The starting design is an 83-residue minibinder that lays its first and third helices against a bacterial zinc finger protein of the DksA/TraR C4 type.

Target: MTKTEKQQLRKIIALRIEETKEEIAELQELVKPIPLDASIGRISRMDAINNKTINESSLREKKQQLKKLERALDNSESDSFGVCTKCGGEIPFGRLEYMPHTTRCVNCVG

Starting binder: SLERIFLRELKRFEEFEKSLIEKYGKKLSEEERKEYEEFRKDFYGLIEEIYKYVPNRSLAFKKGMKVIEEGGEFLNQLFLPNQ

A model of the two together, with the target as the first chain:
């Protein structure tokens, strides 16, 4: 992987880190306690509780995604970035652009 | 909202798909092209069904994001295998 390609990937990863932080903030608003205000009917309240649970799961997943992106940014400084840890082959630029945390090519995943 | 997150992930997937077709579309065998076209039909059919699923919008969009994740894995395997 060329030095220019690594620099391009670092820019892409940095942008995705900022987007992921924004999504976490949005999810943190969605998981706030549901008010017991009379404006929420009984069936509507059950839907809101179910949605909160789903949003809590999504928040956990986004926090994990942020950590993976932060590790990918750190790894992008390494000479081994873009080298499959199992076979030693080059990981394609497009794969790293889409999944920058990956350390294996598609043939070695699993 | 989860819809906004879902739409952002869908857009990123669509940009990835477009880039792969531009770079590698002519290199697909006839068999691989058929697989891609079938995937495309099924994938975007599922995406449309996500928008029609009314009973629980958060669940629908979370399922939609899983569909996008699986679609990304398919595109990686089809267009970006190791040599």
């Amino acid at each position: 992987m060329t030095k220019t390609e690594k620099q391009q990937l670092r820019k892409i990863i940095a942008l995705r880190i900022e987007e992921t932080k924004e999504e976490i903030a949005e999810l943190q608003e969605l998981v706030k306690p549901i008010p017991l205000d009379a404006s929420i009917g009984r069936i509507s309240r059950m839907d809101a509780i179910n949605n909160k649970t789903i949003n809590e799961s999504s928040l956990r997943e986004k926090k994990q995604q942020l950590k993976k992106l932060e590790r990918a940014l750190d790894n992008s400084e390494s000479d081994s970035f873009g080298v499959c840890t199992k076979c030693g082959g080059e990981i394609p630029f497009g794969r790293l652009e889409y999944m920058p945390h990956t350390t294996r090519c598609v043939n070695c995943v699993g | 909202s989860l819809e906004r997150i879902f739409l952002r992930e869908l857009k990123r997937f669509e940009e990835f798909e477009k880039s792969l077709i531009e770079k590698y579309g002519k290199k697909l065998s006839e068999e691989e092209r058929k697989e891609y076209e079938e995937f495309r039909k099924d994938f975007y059919g599922l995406i449309e069904e996500i928008y029609k699923y009314v009973p629980n919008r958060s669940l629908a969009f979370k399922k939609g994001m899983k569909v996008i994740e699986e679609g990304g894995e398919f595109l990686n395997q089809l267009f970006l295998p190791n040599q």

The structures and the effects on binding described here all come from computation, with no experiment behind them.

On the binder's first helix, R4 and R8 pair with the target's E22, E23 and E26, while R12 and F16 lie against its Y98. The start of the third helix covers target I54, and the far end reaches target P92, R95 and V106. Each design below edits the parent, meaning the best design so far.

The F16Q form of the binder is predicted to grip the target far less tightly. In the parent, this first-helix phenylalanine rests on target Y98. Glutamine replaces its ring with a polar amide, and no reliable binding arrangement emerges, which suggests that the ring contact matters.

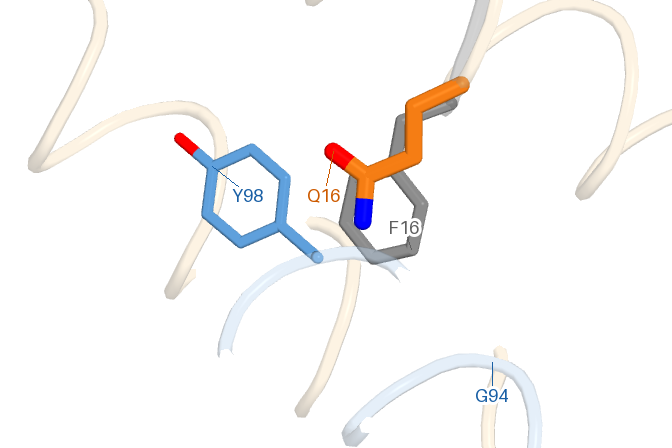
F16Q beside target G94 and Y98, with the old side chain gray, the new one orange and target residues blue. In every panel, a dashed line is a polar contact in that particular model; the discussion ignores those that don't recur across predictions.

With F16V, predicted binding drops. Valine still touches target Y98, and the backbone of binder I68 gains a hydrogen bond to that tyrosine. A small branched side chain probably replaces only part of the surface that phenylalanine offers.

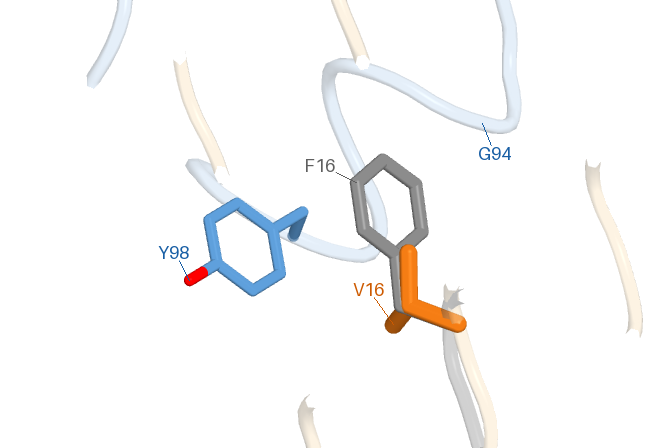
F16V beside target G94 and Y98.

K62Y is expected to come out ahead of the parent. The binder's third-helix lysine touches target I54, hydrogen-bonds to S57 and forms a salt bridge with E61. Tyrosine lies across all of these and target S58, with a hydrogen bond to E61, while binder K66 takes over the salt bridge. The ring seems to add coverage without leaving the acid unpaired. This design becomes the parent.

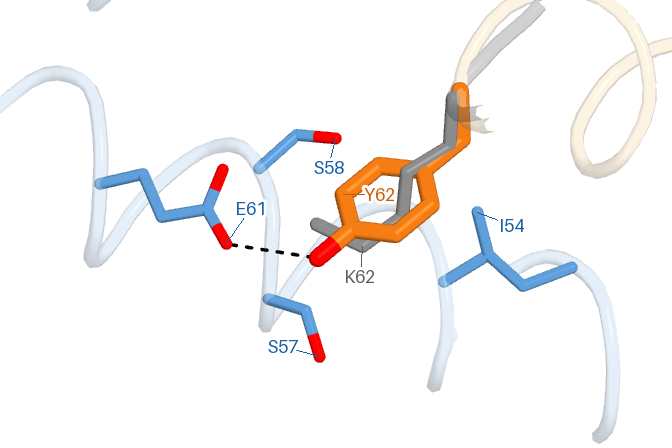
K62Y with target I54, S57, S58 and E61.

The computed interface for L80T is much poorer than the parent's. Leucine, at the end of the third helix, nestles against target P92, G94 and R95. Threonine is shorter and more polar, so it may fill that site badly, and the model cannot place the binder with confidence.

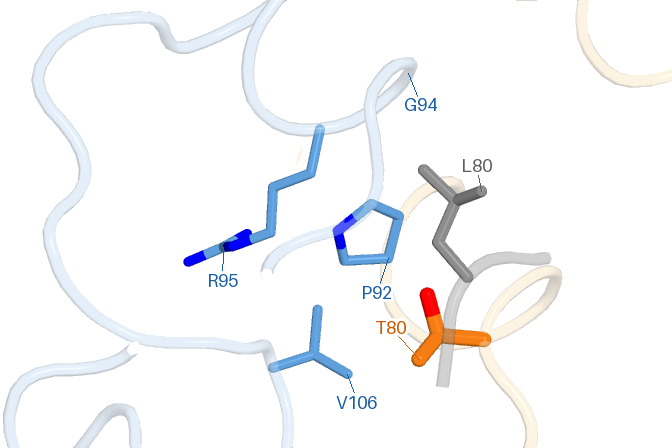
L80T, laid onto the parent's pose, with target P92, G94, R95 and V106.

In the model, L80Q leaves the binder far less able to bind. Glutamine touches target V106 in place of leucine's partners, and binder N76 loses its hydrogen bond to target R95. Together with threonine, this points to a preference for a sizeable nonpolar side chain.

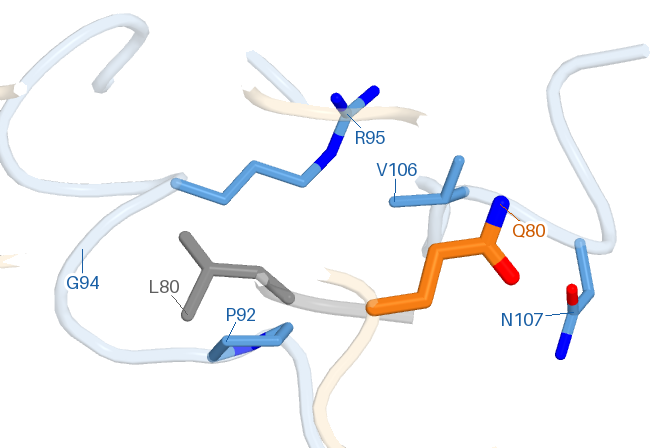
L80Q with target P92, G94, R95, V106 and N107.

G72L is predicted to reduce affinity sharply. The third-helix glycine only grazes target Y98, and leucine merely brushes M99, so the added bulk buys little contact. Binder E69 also comes near the like-charged target E61. The side chain may disturb how the helix settles.

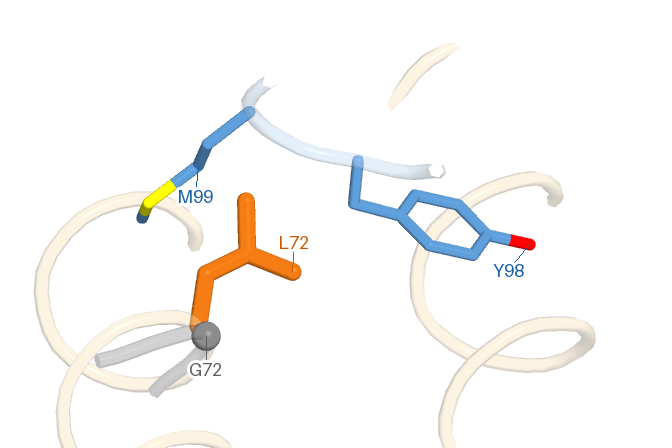
G72L near target Y98 and M99.

The N56S form is expected to grip the target more tightly. In the loop before the third helix, serine keeps asparagine's hydrogen bond to target N51. Farther away, binder L2 gains target L30, I5 shifts from target L27 to E26, and E9 moves away from the like-charged target E23 while losing its salt bridge to target K62. The shorter side chain may permit better seating overall, and the edit is carried forward.

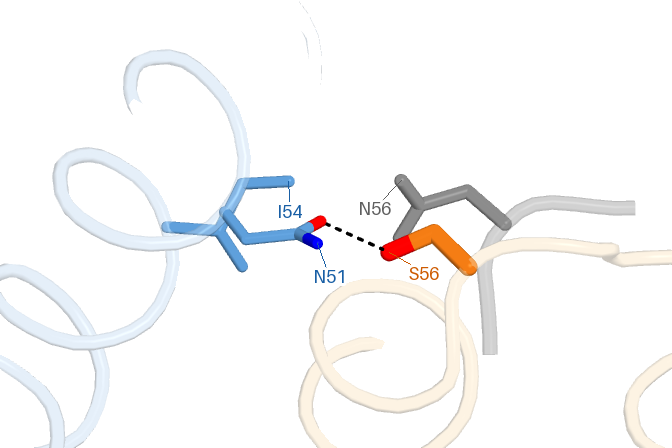
N56S with target N51 and I54.

Given N76S, modelled binding falls steeply. On the third helix, asparagine hydrogen-bonds to target R95 and touches V106. Serine keeps the bond but not the V106 contact, and the binder's L2 and I5 lose their newly gained partners. The hydrogen bond alone appears insufficient.

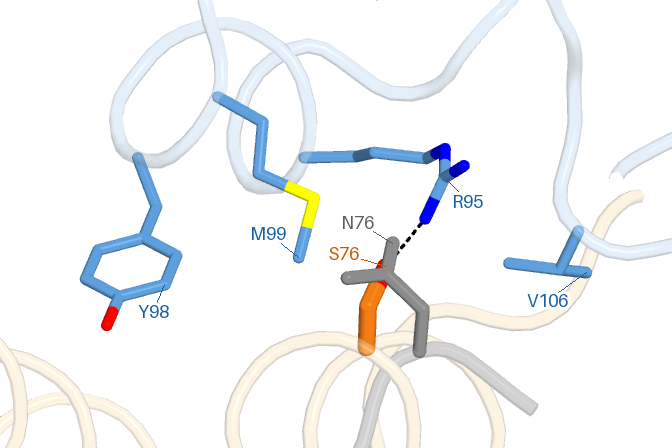
N76S with target R95, Y98, M99 and V106.

F16Y is predicted to finish behind the parent. The ring still rests on target Y98, but binder N76 and L80 both lose hold of target R95. The added hydroxyl may unsettle this corner, where phenylalanine seems a closer fit than any of the smaller or more polar replacements.

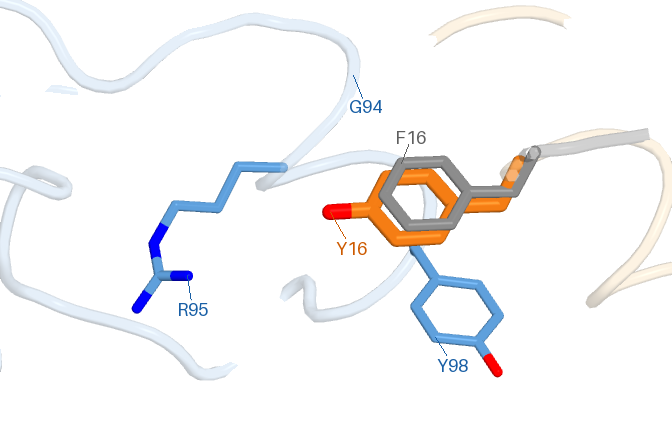
F16Y with target G94, R95 and Y98.

The calculation rates S56K far below the parent. Lysine gives up serine's hydrogen bond and hardly reaches target N51, and the bond from binder N76 to target R95 also goes. This loop position seems to suit a short polar group better than a long, flexible, charged one.

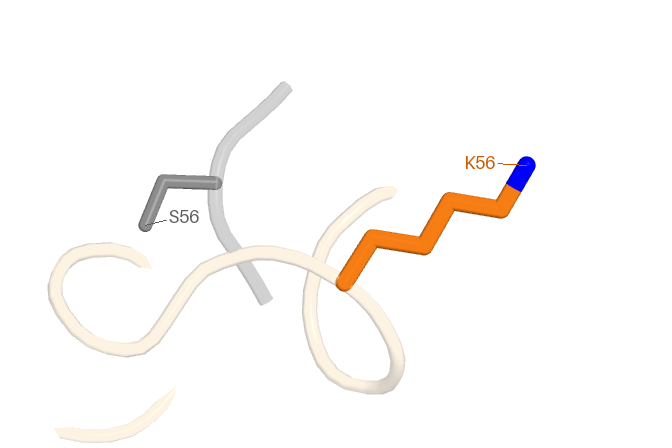
S56K, with the parent laid onto the new pose and no target residue close enough to draw.

The N76L variant is expected to be less able to bind. Leucine cannot hydrogen-bond to target R95 and leans on M99 instead, while binder Y62 loses its bond to target E61. The setback is smaller than with serine, suggesting that size counts here as well as polarity.

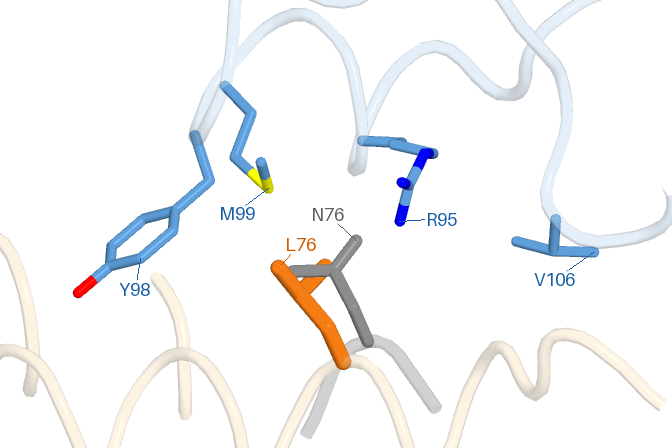
N76L with target R95, Y98, M99 and V106.

E9T is predicted to lower affinity greatly. This first-helix glutamate has only marginal contact with target K62, and threonine makes no lasting contact. The binder's L2 and I5 again slip from target L30 and E26. The local contacts explain little, although threonine's poorer fit to helices could contribute.

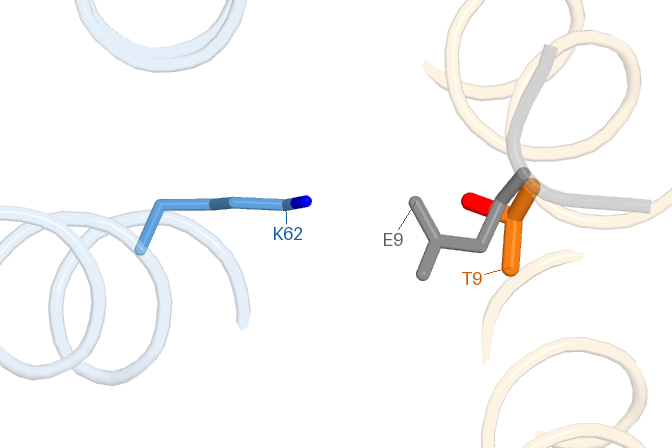
E9T near target K62.

The L2A form has a much weaker predicted grip. Leucine, at the start of the first helix, packs against target L30, whereas alanine only skims L30 and N55. Binder I5 also leaves target E26 for L27. A long hydrophobic side chain probably helps to position this end of the helix.

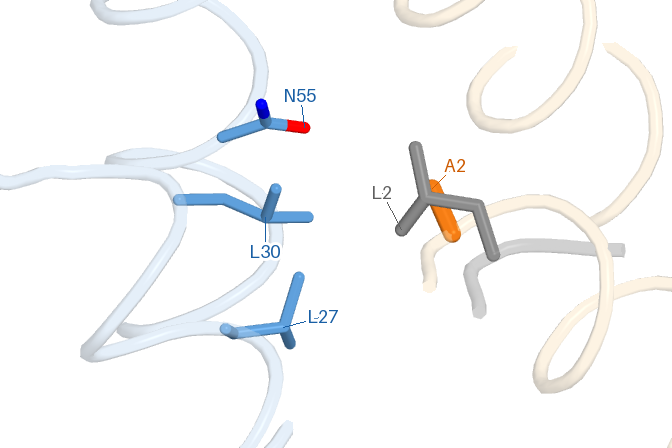
L2A with target L27, L30 and N55.

With R12D, computed binding drops heavily. Although it lies near the like-charged target R16, the first-helix arginine packs against both R16 and Y98 and forms a salt bridge with E19. Aspartate yields no dependable model of the complex. It could in principle pair with R16, but it lacks arginine's reach and would repel E19.

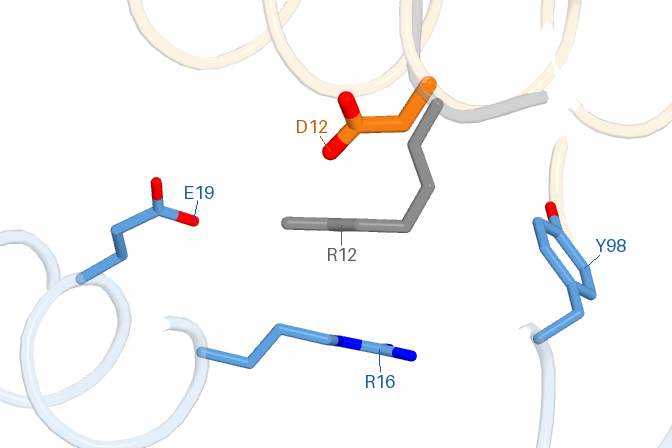
R12D, laid onto the parent's pose, with target R16, E19 and Y98.

R12S should, by the prediction, fall far behind the parent. Neutral serine also leaves the binder without a convincing placement, so charge reversal cannot be the whole explanation for aspartate. Both edits remove the long side chain that links target E19 and Y98, the likelier common cause.

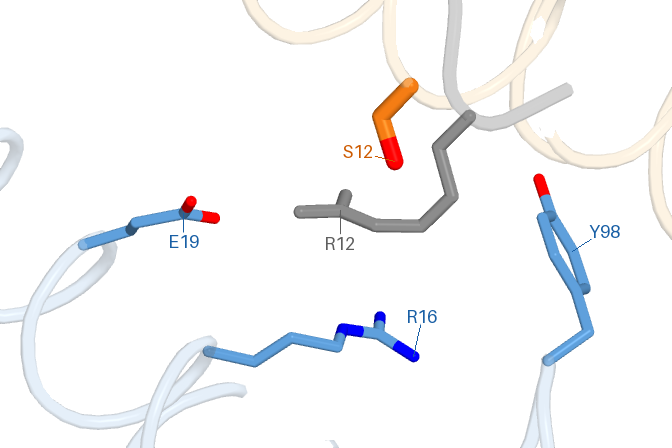
R12S with target R16, E19 and Y98.

For I5Y, the modelled interface is much worse than the parent's. Isoleucine sits on the first helix against target E23 and E26. With tyrosine the binder finds no well-defined position, perhaps because the ring is too large for the space between the helices.

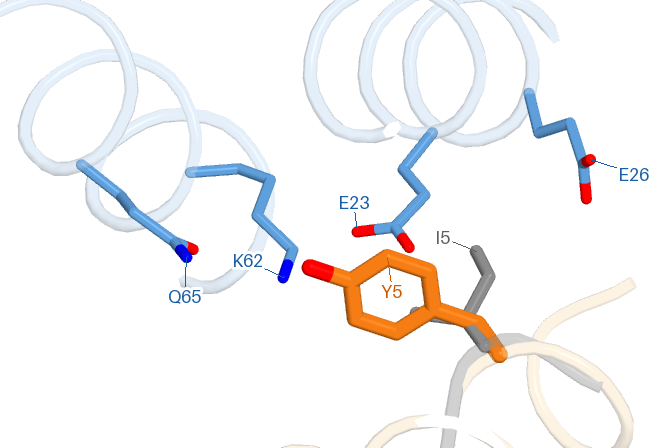
I5Y, laid onto the parent's pose, with target E23, E26, K62 and Q65.

The G72S variant is predicted to leave the binder far less able to bind. Where glycine scarcely meets target Y98, serine packs against it and adds a hydrogen bond, yet the binder's L2, I5 and R8 lose contacts with target L30, E26 and E19. As with leucine, a side chain here may shift the whole binder at a cost greater than any local gain.

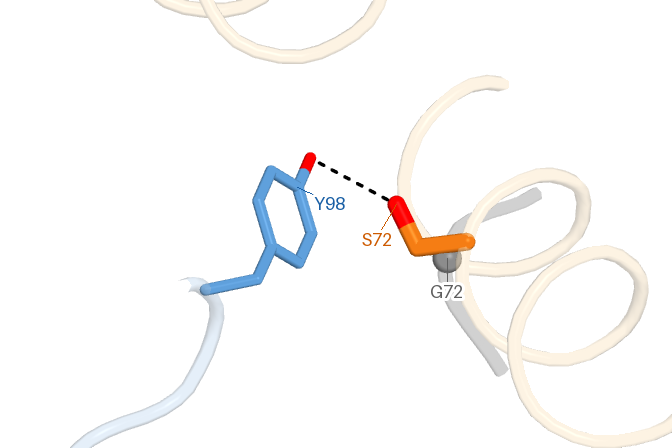
G72S beside target Y98.

M65I is expected to reduce affinity substantially. The third-helix methionine lightly touches target K62, and isoleucine has no consistent partner. The same first-helix contacts are lost as with G72S. The slight direct contact does not explain the result, though a branched side chain might alter the binder's own packing.

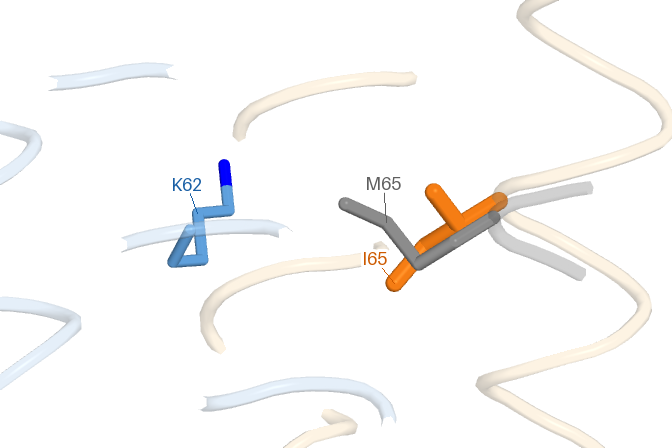
M65I near target K62.

The P81K form is predicted to grip the target more tightly. In the binder's tail, proline and lysine alike only brush target V106 and N107, so the contacts offer no explanation. Removing proline's backbone constraint may let the tail settle more easily. The edit is kept.

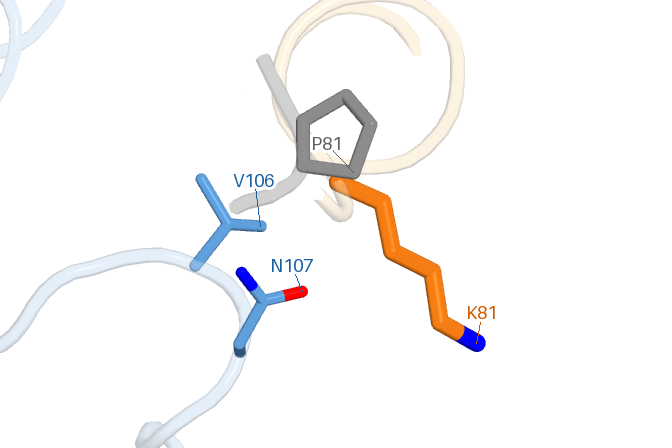
P81K near target V106 and N107.

The best design overall combines K62Y, N56S and P81K. Its interface is modelled with confidence, and it is predicted to bind far better than the starting design.

Final binder: SLERIFLRELKRFEEFEKSLIEKYGKKLSEEERKEYEEFRKDFYGLIEEIYKYVPSRSLAFYKGMKVIEEGGEFLNQLFLKNQ

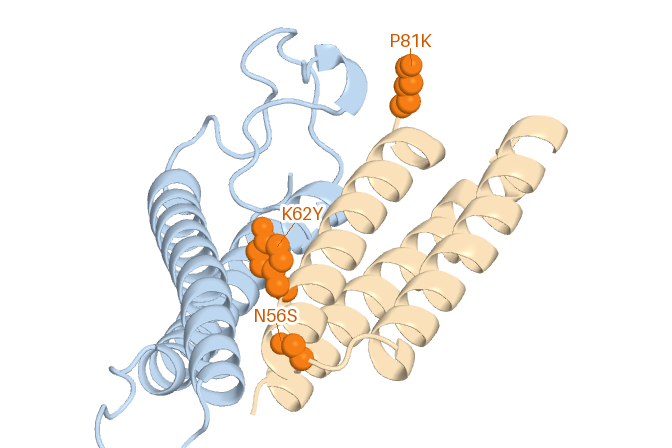
The final complex, with the target pale blue, the binder pale orange and the side chains that differ from the start as orange spheres.

The predictions favor a binder that covers several separate patches of this target. Along the target's acidic helix, arginines at binder positions 4 and 8 supply salt bridges, though neither is varied here. Leucine at 2 reaches target L30, and isoleucine at 5 is preferred to a bulky ring. Around target Y98, the preference is for arginine at 12, which also reaches E19, phenylalanine at 16 and glycine at 72. Near target P92, R95 and V106, it is for asparagine at 76 and nonpolar leucine at 80, with lysine favored over proline at 81. The target's N51 and I54 patch suits a short hydrogen-bonding serine at 56 and a tyrosine at 62.

The same predictions argue against shortening the side chains at binder positions 2, 12 and 76, making 16 or 80 polar, putting lysine at 56 or adding a side chain at 72. They also favor retaining E9 and M65, which hardly touch the target yet cost a great deal when replaced by the branched residues tried.